Researcher: An arginine stands out on a strand of nitrogen regulatory protein P-II from Herpetosiphonaceae, a charged residue at a largely hydrophobic site. That protein is the target, and the binder is a 90-residue minibinder.

The target sequence: MNQPQVESLMFILNDVDLLNEVLRVWEEHGVRGVTVLRSTGLGRIGNALYRDDAPLFPSLRELLEDDEMHHFTLLTVVQSSQVEQLVAVTEQITGSLNNPNTGLIFTMPINRVFGGTRNFE

The starting design: NNKDKPDILTLLSSFTVDKFPYTALVRVFRFIPNTDPDDVRHYITVNIYDFEKGEGFNFAFVVLEKRDLAELEALGELLALHLILFVEMQ

Here is the predicted structure of the unmutated complex.
Amino acid sequence: MNQPQVESLMFILNDVDLLNEVLRVWEEHGVRGVTVLRSTGLGRIGNALYRDDAPLFPSLRELLEDDEMHHFTLLTVVQSSQVEQLVAVTEQITGSLNNPNTGLIFTMPINRVFGGTRNFE
Amino acid sequence: NNKDKPDILTLLSSFTVDKFPYTALVRVFRFIPNTDPDDVRHYITVNIYDFEKGEGFNFAFVVLEKRDLAELEALGELLALHLILFVEMQ
Repeated sequence: MNQPQVESLMFILNDVDLLNEVLRVWEEHGVRGVTVLRSTGLGRIGNALYRDDAPLFPSLRELLEDDEMHHFTLLTVVQSSQVEQLVAVTEQITGSLNNPNTGLIFTMPINRVFGGTRNFE
Repeated sequence: NNKDKPDILTLLSSFTVDKFPYTALVRVFRFIPNTDPDDVRHYITVNIYDFEKGEGFNFAFVVLEKRDLAELEALGELLALHLILFVEMQ
């Protein structure tokens, strides 16, 4: 399979206290345009089961009132050649992502990019 | 009562990715507090249904940066695509 030059990278960061240091290190390594979201439910992706009798959509009230078990989700676009280095520098901050309750990084190839993010130089 | 309730801005995107047994539903909500109407907050939820296993997944996100509706739609679809891929890799 041909690998694209750029990939979309998603990082689920379980330790919310590390956000600023992760962003600083990513910026030092040339990562631009990081979208930061506060998120819930991502730590249970493989174990989540949605029942037929539950709402398909969680109530907005639950989101507004539940401040616990939050994570950050970071999204950015990077060159494929940068992915291994970004994982390495991220793990210097978080410890191994294989450790429980640390987080996870995964990527998705992007076929073509027009506008928005500047060249990765 | 109308002074402090969310504006439900339902942006429904329902899609499948070829060869994967998932349907994703993306919703966007807008909340404008009456006490600070400039403090607009947006929430995105993604429901993924695996129609081969009969399983569902529910994810919720708080958007921390100001964005217009077109940007929120694009972000929601991007999140759904990533989550479909992640579910498939499990």

How do they meet?

Modeller: Every structure and outcome here is computed, with each effect judged from a predicted interface and nothing measured in a lab. The binder's fourth strand pairs with the target backbone at that arginine, R38, and at T40. Its helix lies across the target's sheet, including M10, F106 and M108, while its second and third strands meet the target's helical L60, L63 and L64.

Researcher: What does the first round, F61I/F86W in the binder, do?

Modeller: It ranks far lower than the start, which remains the running best. Binder F61, on the fourth strand, rests against target L37, S39 and T73, and F86, on the helix, against target L104 and F106. The variant cannot be placed reliably, and either mutation could be responsible.

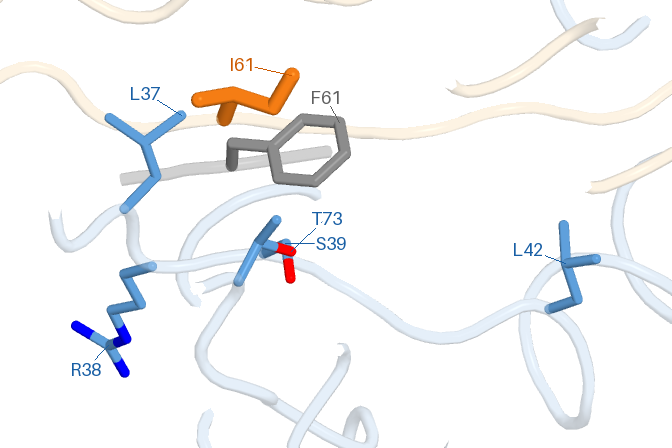
F61I is shown with the old side chain gray, the new one orange, and target residues including L37, S39 and T73 blue. Dashes in these pictures mark polar contacts in a single prediction; a bond that most other predictions lack is treated as absent in the text.

Researcher: And F59M/V87K?

Modeller: Predicted binding is essentially unchanged, and neither mutation is kept. On the fourth strand, binder F59 touches target G41, and the flexible methionine also reaches I12 and L42. Binder position 87 makes no consistent contact either way. Elsewhere binder L9 gains target L60, while binder R67 loses its hydrogen bond to target T35, so gains and losses may cancel.

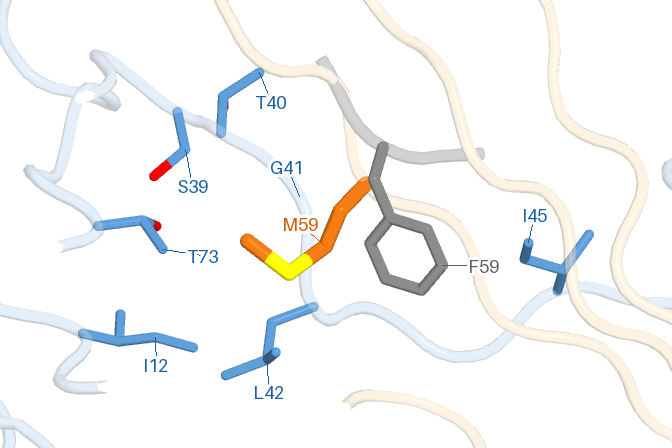
F59M appears beside target I12, G41 and L42.

Researcher: How does V62Y fare?

Modeller: It is predicted to bind far worse and is dropped. Binder V62 makes a backbone hydrogen bond with target R38 and also lies against that residue. With tyrosine, no dependable complex emerges. The large ring may be hard to accommodate where the strands pair.

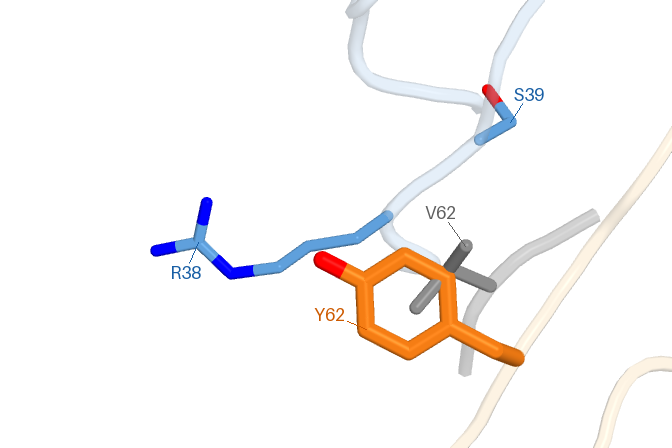
V62Y is drawn with target R38 and S39.

Researcher: What about F61K?

Modeller: Predicted affinity is far lower, so F61 stays. The variant has no trustworthy placement, but lysine would presumably bury a charge where the ring covers target L37, S39 and T73, none of which offers a countercharge.

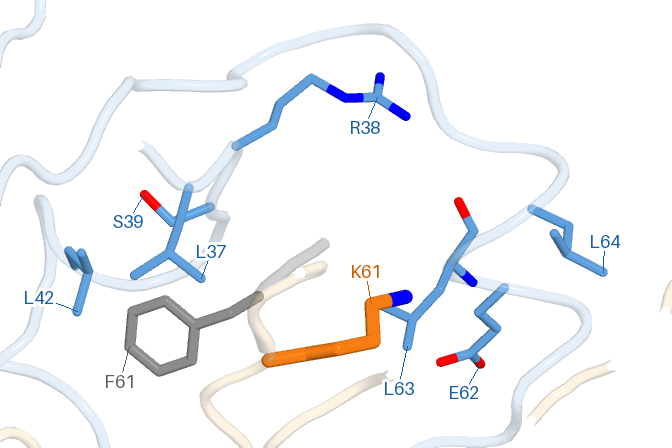
F61K is laid onto the earlier design's pose, near target L37, S39 and L63.

Researcher: And F61L at the same position?

Modeller: This also ranks far lower and is set aside. Leucine is hydrophobic, yet the binder's placement again becomes uncertain. That suggests the patch around target L37 needs the reach or flat face of phenylalanine as well as a nonpolar side chain.

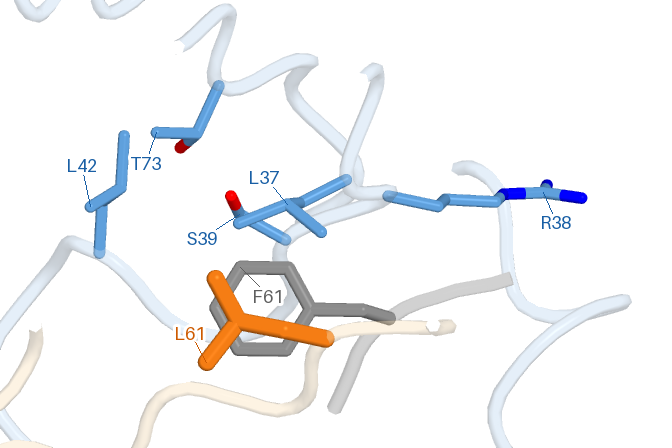
F61L sits among target L37, S39, L42 and T73.

Researcher: What happens with N47Y?

Modeller: Predicted binding is reduced, and the start remains the running best. Binder N47, on the third strand, only grazes target L56 and F57. Tyrosine settles against target L56, and binder F86 picks up target L42. These added contacts do not explain the decline.

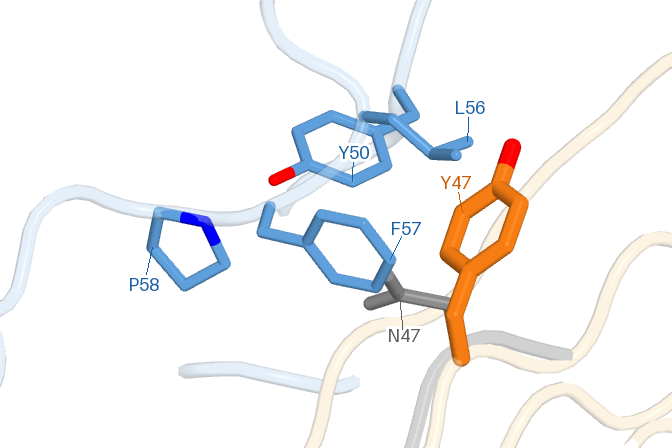
N47Y is shown with target Y50, L56, F57 and P58.

Researcher: How about F57M in the binder?

Modeller: It is predicted to be harmful and is not kept. Binder F57, on the fourth strand, just brushes target I45, yet methionine leaves the complex uncertain. So faint a contact explains little, though the ring might help hold the binder's strand in shape.

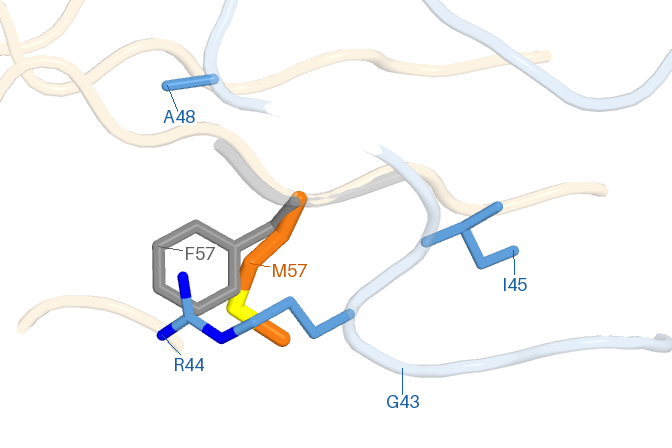
F57M lies beside target G43, R44 and I45.

Researcher: What does F61Y do?

Modeller: The design is predicted to bind far worse, so F61 is retained. Tyrosine adds only a hydroxyl, but no reliable arrangement results. Together with the other substitutions here, this implies a close fit against target L37, S39 and T73 that is sensitive to both shape and polarity.

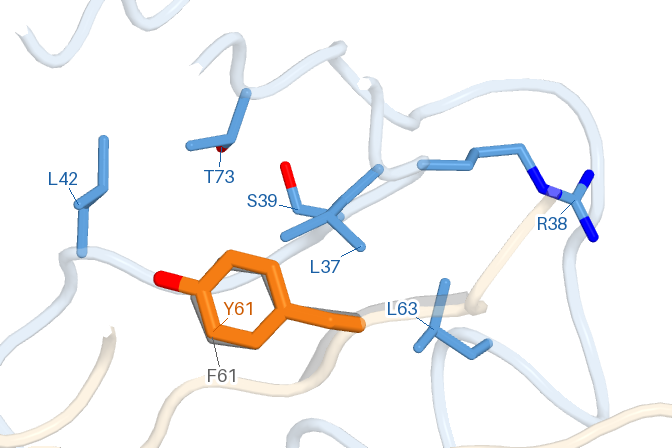
F61Y appears with target L37, S39, L63 and T73.

Researcher: And L75E in the binder?

Modeller: Predicted binding is greatly reduced, and leucine stays. Binder L75, on the helix, leans on target T35, whereas the glutamate variant finds no settled position. A carboxylate may be costly to shield from water there, or may disturb the helix's own packing.

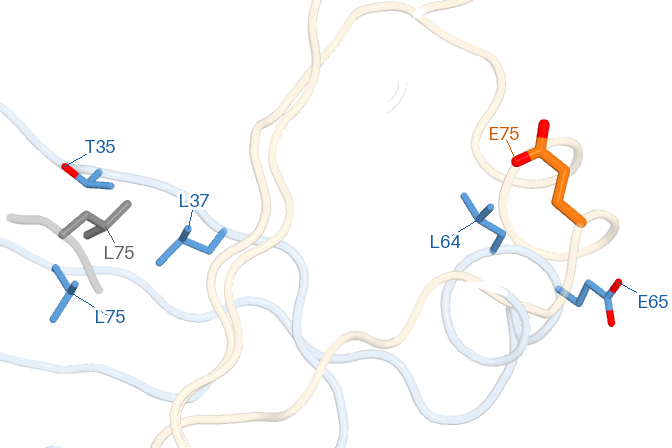
L75E is overlaid on the earlier design's pose, with target T35, L37 and E65.

Researcher: What comes of E55M/H82F?

Modeller: The pair ranks lower and is dropped. Binder E55, on the fourth strand, has no lasting target contact. Binder H82, on the helix, hydrogen-bonds to target S8 and nestles among target M10, L75, F106 and M108. Phenylalanine cannot make that bond, a plausible cause, but the variant's placement is uncertain and E55M could contribute.

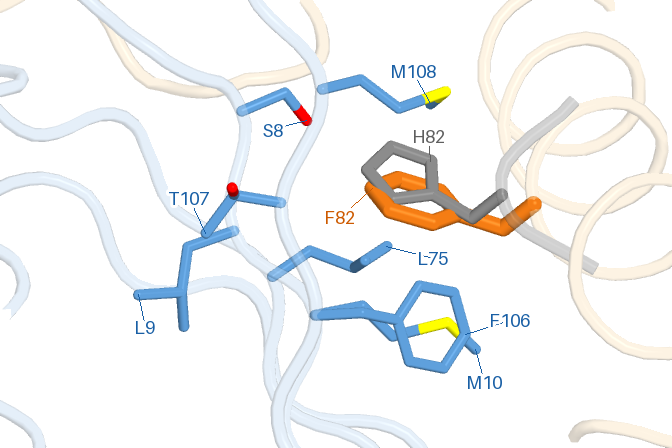
H82F is drawn among target S8, M10, L75, F106 and M108.

Researcher: How does F86L fare?

Modeller: Predicted binding is improved, and this becomes the running best. Leucine meets target L104 and F106, just as phenylalanine does. Some contacts lapse elsewhere: binder Y43 with target L60, binder V62's packing with target R38, and binder L81 with target M108. The contacts give no clear reason for the gain, though a smaller side chain may seat the helix more comfortably.

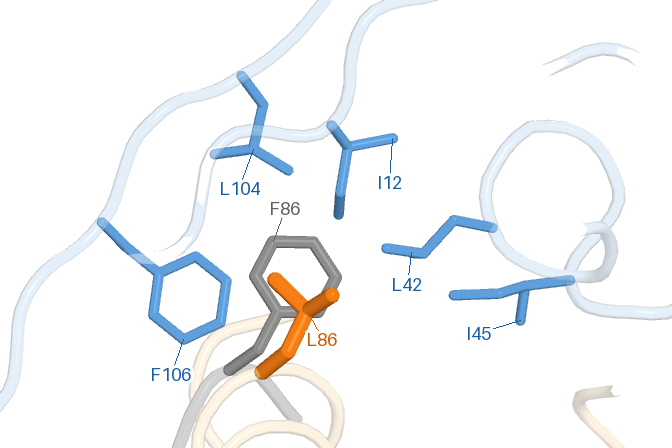
F86L is shown near target L42, L104 and F106.

Researcher: With F86L carried forward, what about D7S/A60L?

Modeller: That ranks far lower, and both are discarded. Binder position 7, in a loop, has no persistent contact before or after. Binder position 60 keeps its backbone hydrogen bond to target T40, the leucine adds contact with target L63, and binder Y43 regains target L60. Crowding beside the paired strands is possible, but the contacts do not account for the drop, and neither mutation is isolated.

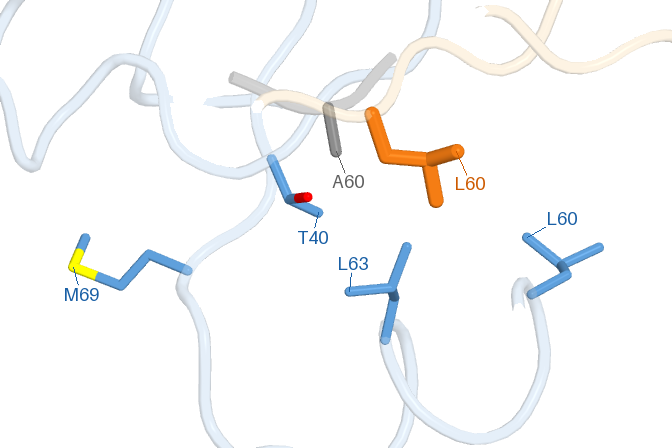
A60L appears with target T40, L60, L63 and M69.

Researcher: And F31N?

Modeller: It is predicted to be harmless, ranking about level, and is not adopted. Binder F31, on the second strand, touches target L64 in the starting design but has no stable contact in the running best, and neither does asparagine. Binder Y43 again regains target L60. Position 31 seems peripheral enough to accept a small polar residue.

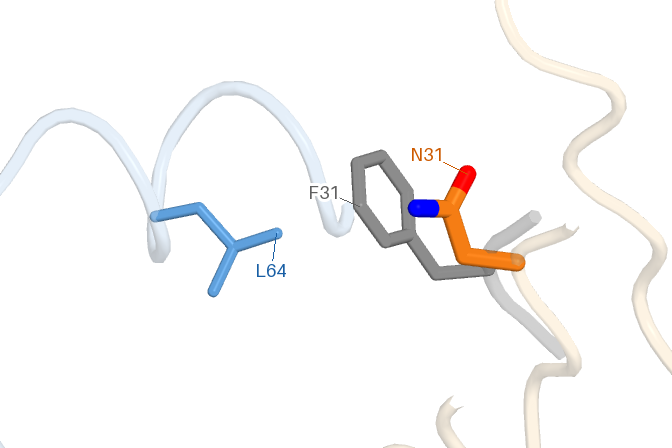
F31N is drawn with target L64.

Researcher: What does F57Y/L83M do?

Modeller: Predicted affinity is higher, and both join F86L in the running best. Where binder F57 skims target I45, tyrosine lies against target L42 and R44 and hydrogen-bonds to R44. On the helix, binder M83 engages target M10, which leucine hardly reaches.

The strand pairing also extends: binder N58 gains a backbone hydrogen bond with target G43, while target T40 gains packing from binder F59 and another hydrogen bond from binder A60. Meanwhile binder L75 loses target T35 and L37, and binder L79 loses target L75. A better grip on the target's loop may outweigh those losses, but the credit belongs to the pair.

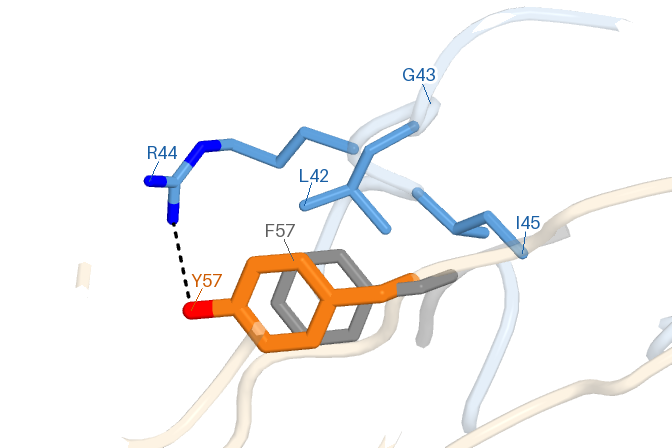
F57Y lies alongside target L42, G43, R44 and I45.

Researcher: How about H82M/M89F?

Modeller: This is predicted to be very harmful, so the running best stands. Binder H82 bonds to target S8 amid hydrophobic neighbours, and M89, further along the helix, touches target F106. The variant has no convincing placement. Both rounds that replace H82 rank lower, which points to the histidine, though each includes another mutation.

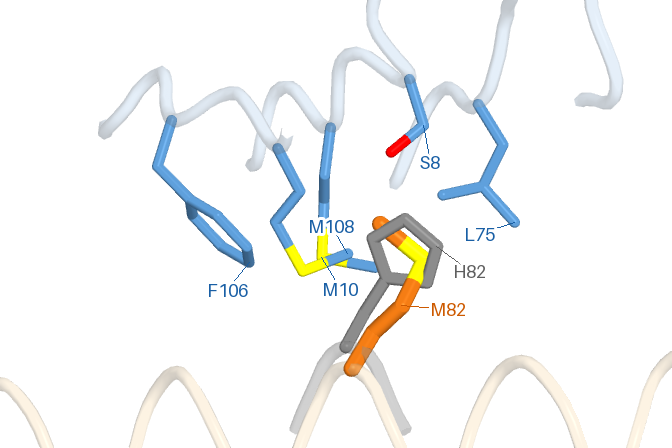
H82M is shown among target S8, M10, F106 and M108.

Researcher: And Y43H/L81G?

Modeller: It is predicted to bind far worse, and neither is kept. Binder Y43, on the third strand, rests on target L64, while binder L81 only just reaches target M108. The new contacts cannot be read with confidence. Histidine offers less nonpolar surface and glycine tends to destabilize helices, so either could matter.

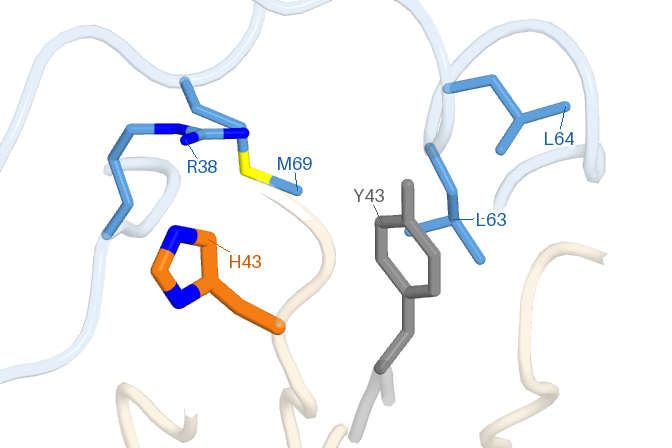
Y43H is superimposed on the earlier design's pose, near target R38, L63, L64 and M69.

Researcher: What happens with V62E?

Modeller: It ranks higher and becomes the running best. Glutamate keeps valine's backbone hydrogen bond and packing with target R38 but gives up target M69. Binder Y43 now meets that methionine, binder L9 reaches target R61 and binder T45 reaches target L60, while binder F59 loses target T40 and G41. A flexible, negative side chain plausibly suits the arginine better than valine or a bulky tyrosine, although no salt bridge is evident.

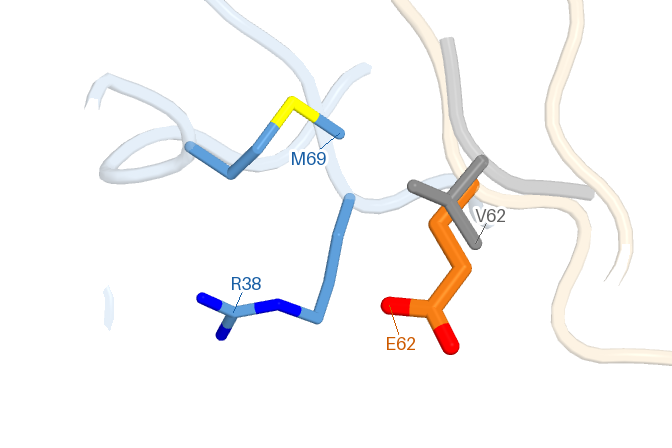
V62E appears beside target R38 and M69.

Researcher: Which design is best overall?

Modeller: The one carrying F57Y/V62E/L83M/F86L. It ranks far higher than the start, and its interface is predicted with confidence.

Its sequence: NNKDKPDILTLLSSFTVDKFPYTALVRVFRFIPNTDPDDVRHYITVNIYDFEKGEGYNFAFEVLEKRDLAELEALGELLALHMILLVEMQ

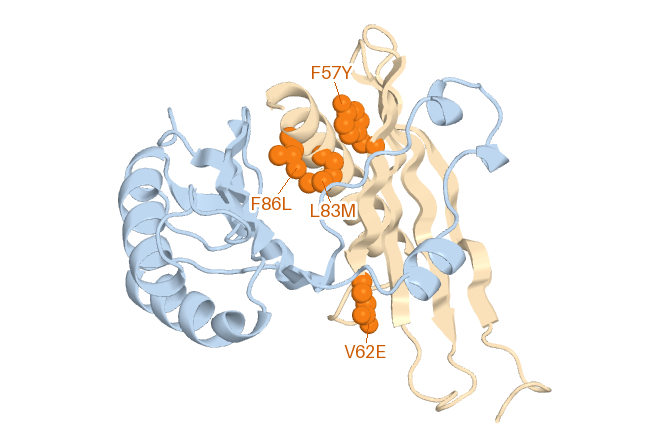
The whole final complex shows the target in pale blue and the binder in pale orange, with side chains that differ from the start as orange spheres.

Researcher: So what does this target want from a binder?

Modeller: The predictions favor a strand, binder positions 56 to 62, whose backbone bonds to target I45, G43, T40 and R38. On it they favor phenylalanine at 61, over target L37, and glutamate at 62, beside target R38. Tyrosine at 57, against target L42 and R44, is favored jointly with methionine at helix position 83, against target M10.

On the binder's helix they prefer leucine to phenylalanine at 86, facing target L104 and F106, and probably favor histidine at 82 for its bond to target S8. Binder L9, F29 and Y43 supply nonpolar cover around target L60 and L64, though no round isolates their roles.

They argue against lysine, leucine or tyrosine at binder position 61, tyrosine at 62 or 47, methionine at 57 and glutamate at 75. Leucine at 60, histidine at 43 and glycine at 81 are suspect only from paired mutations. Extra contacts alone are a poor guide, since the predictions appear to favor side chains that match the local shape and charge while preserving the strand pairing.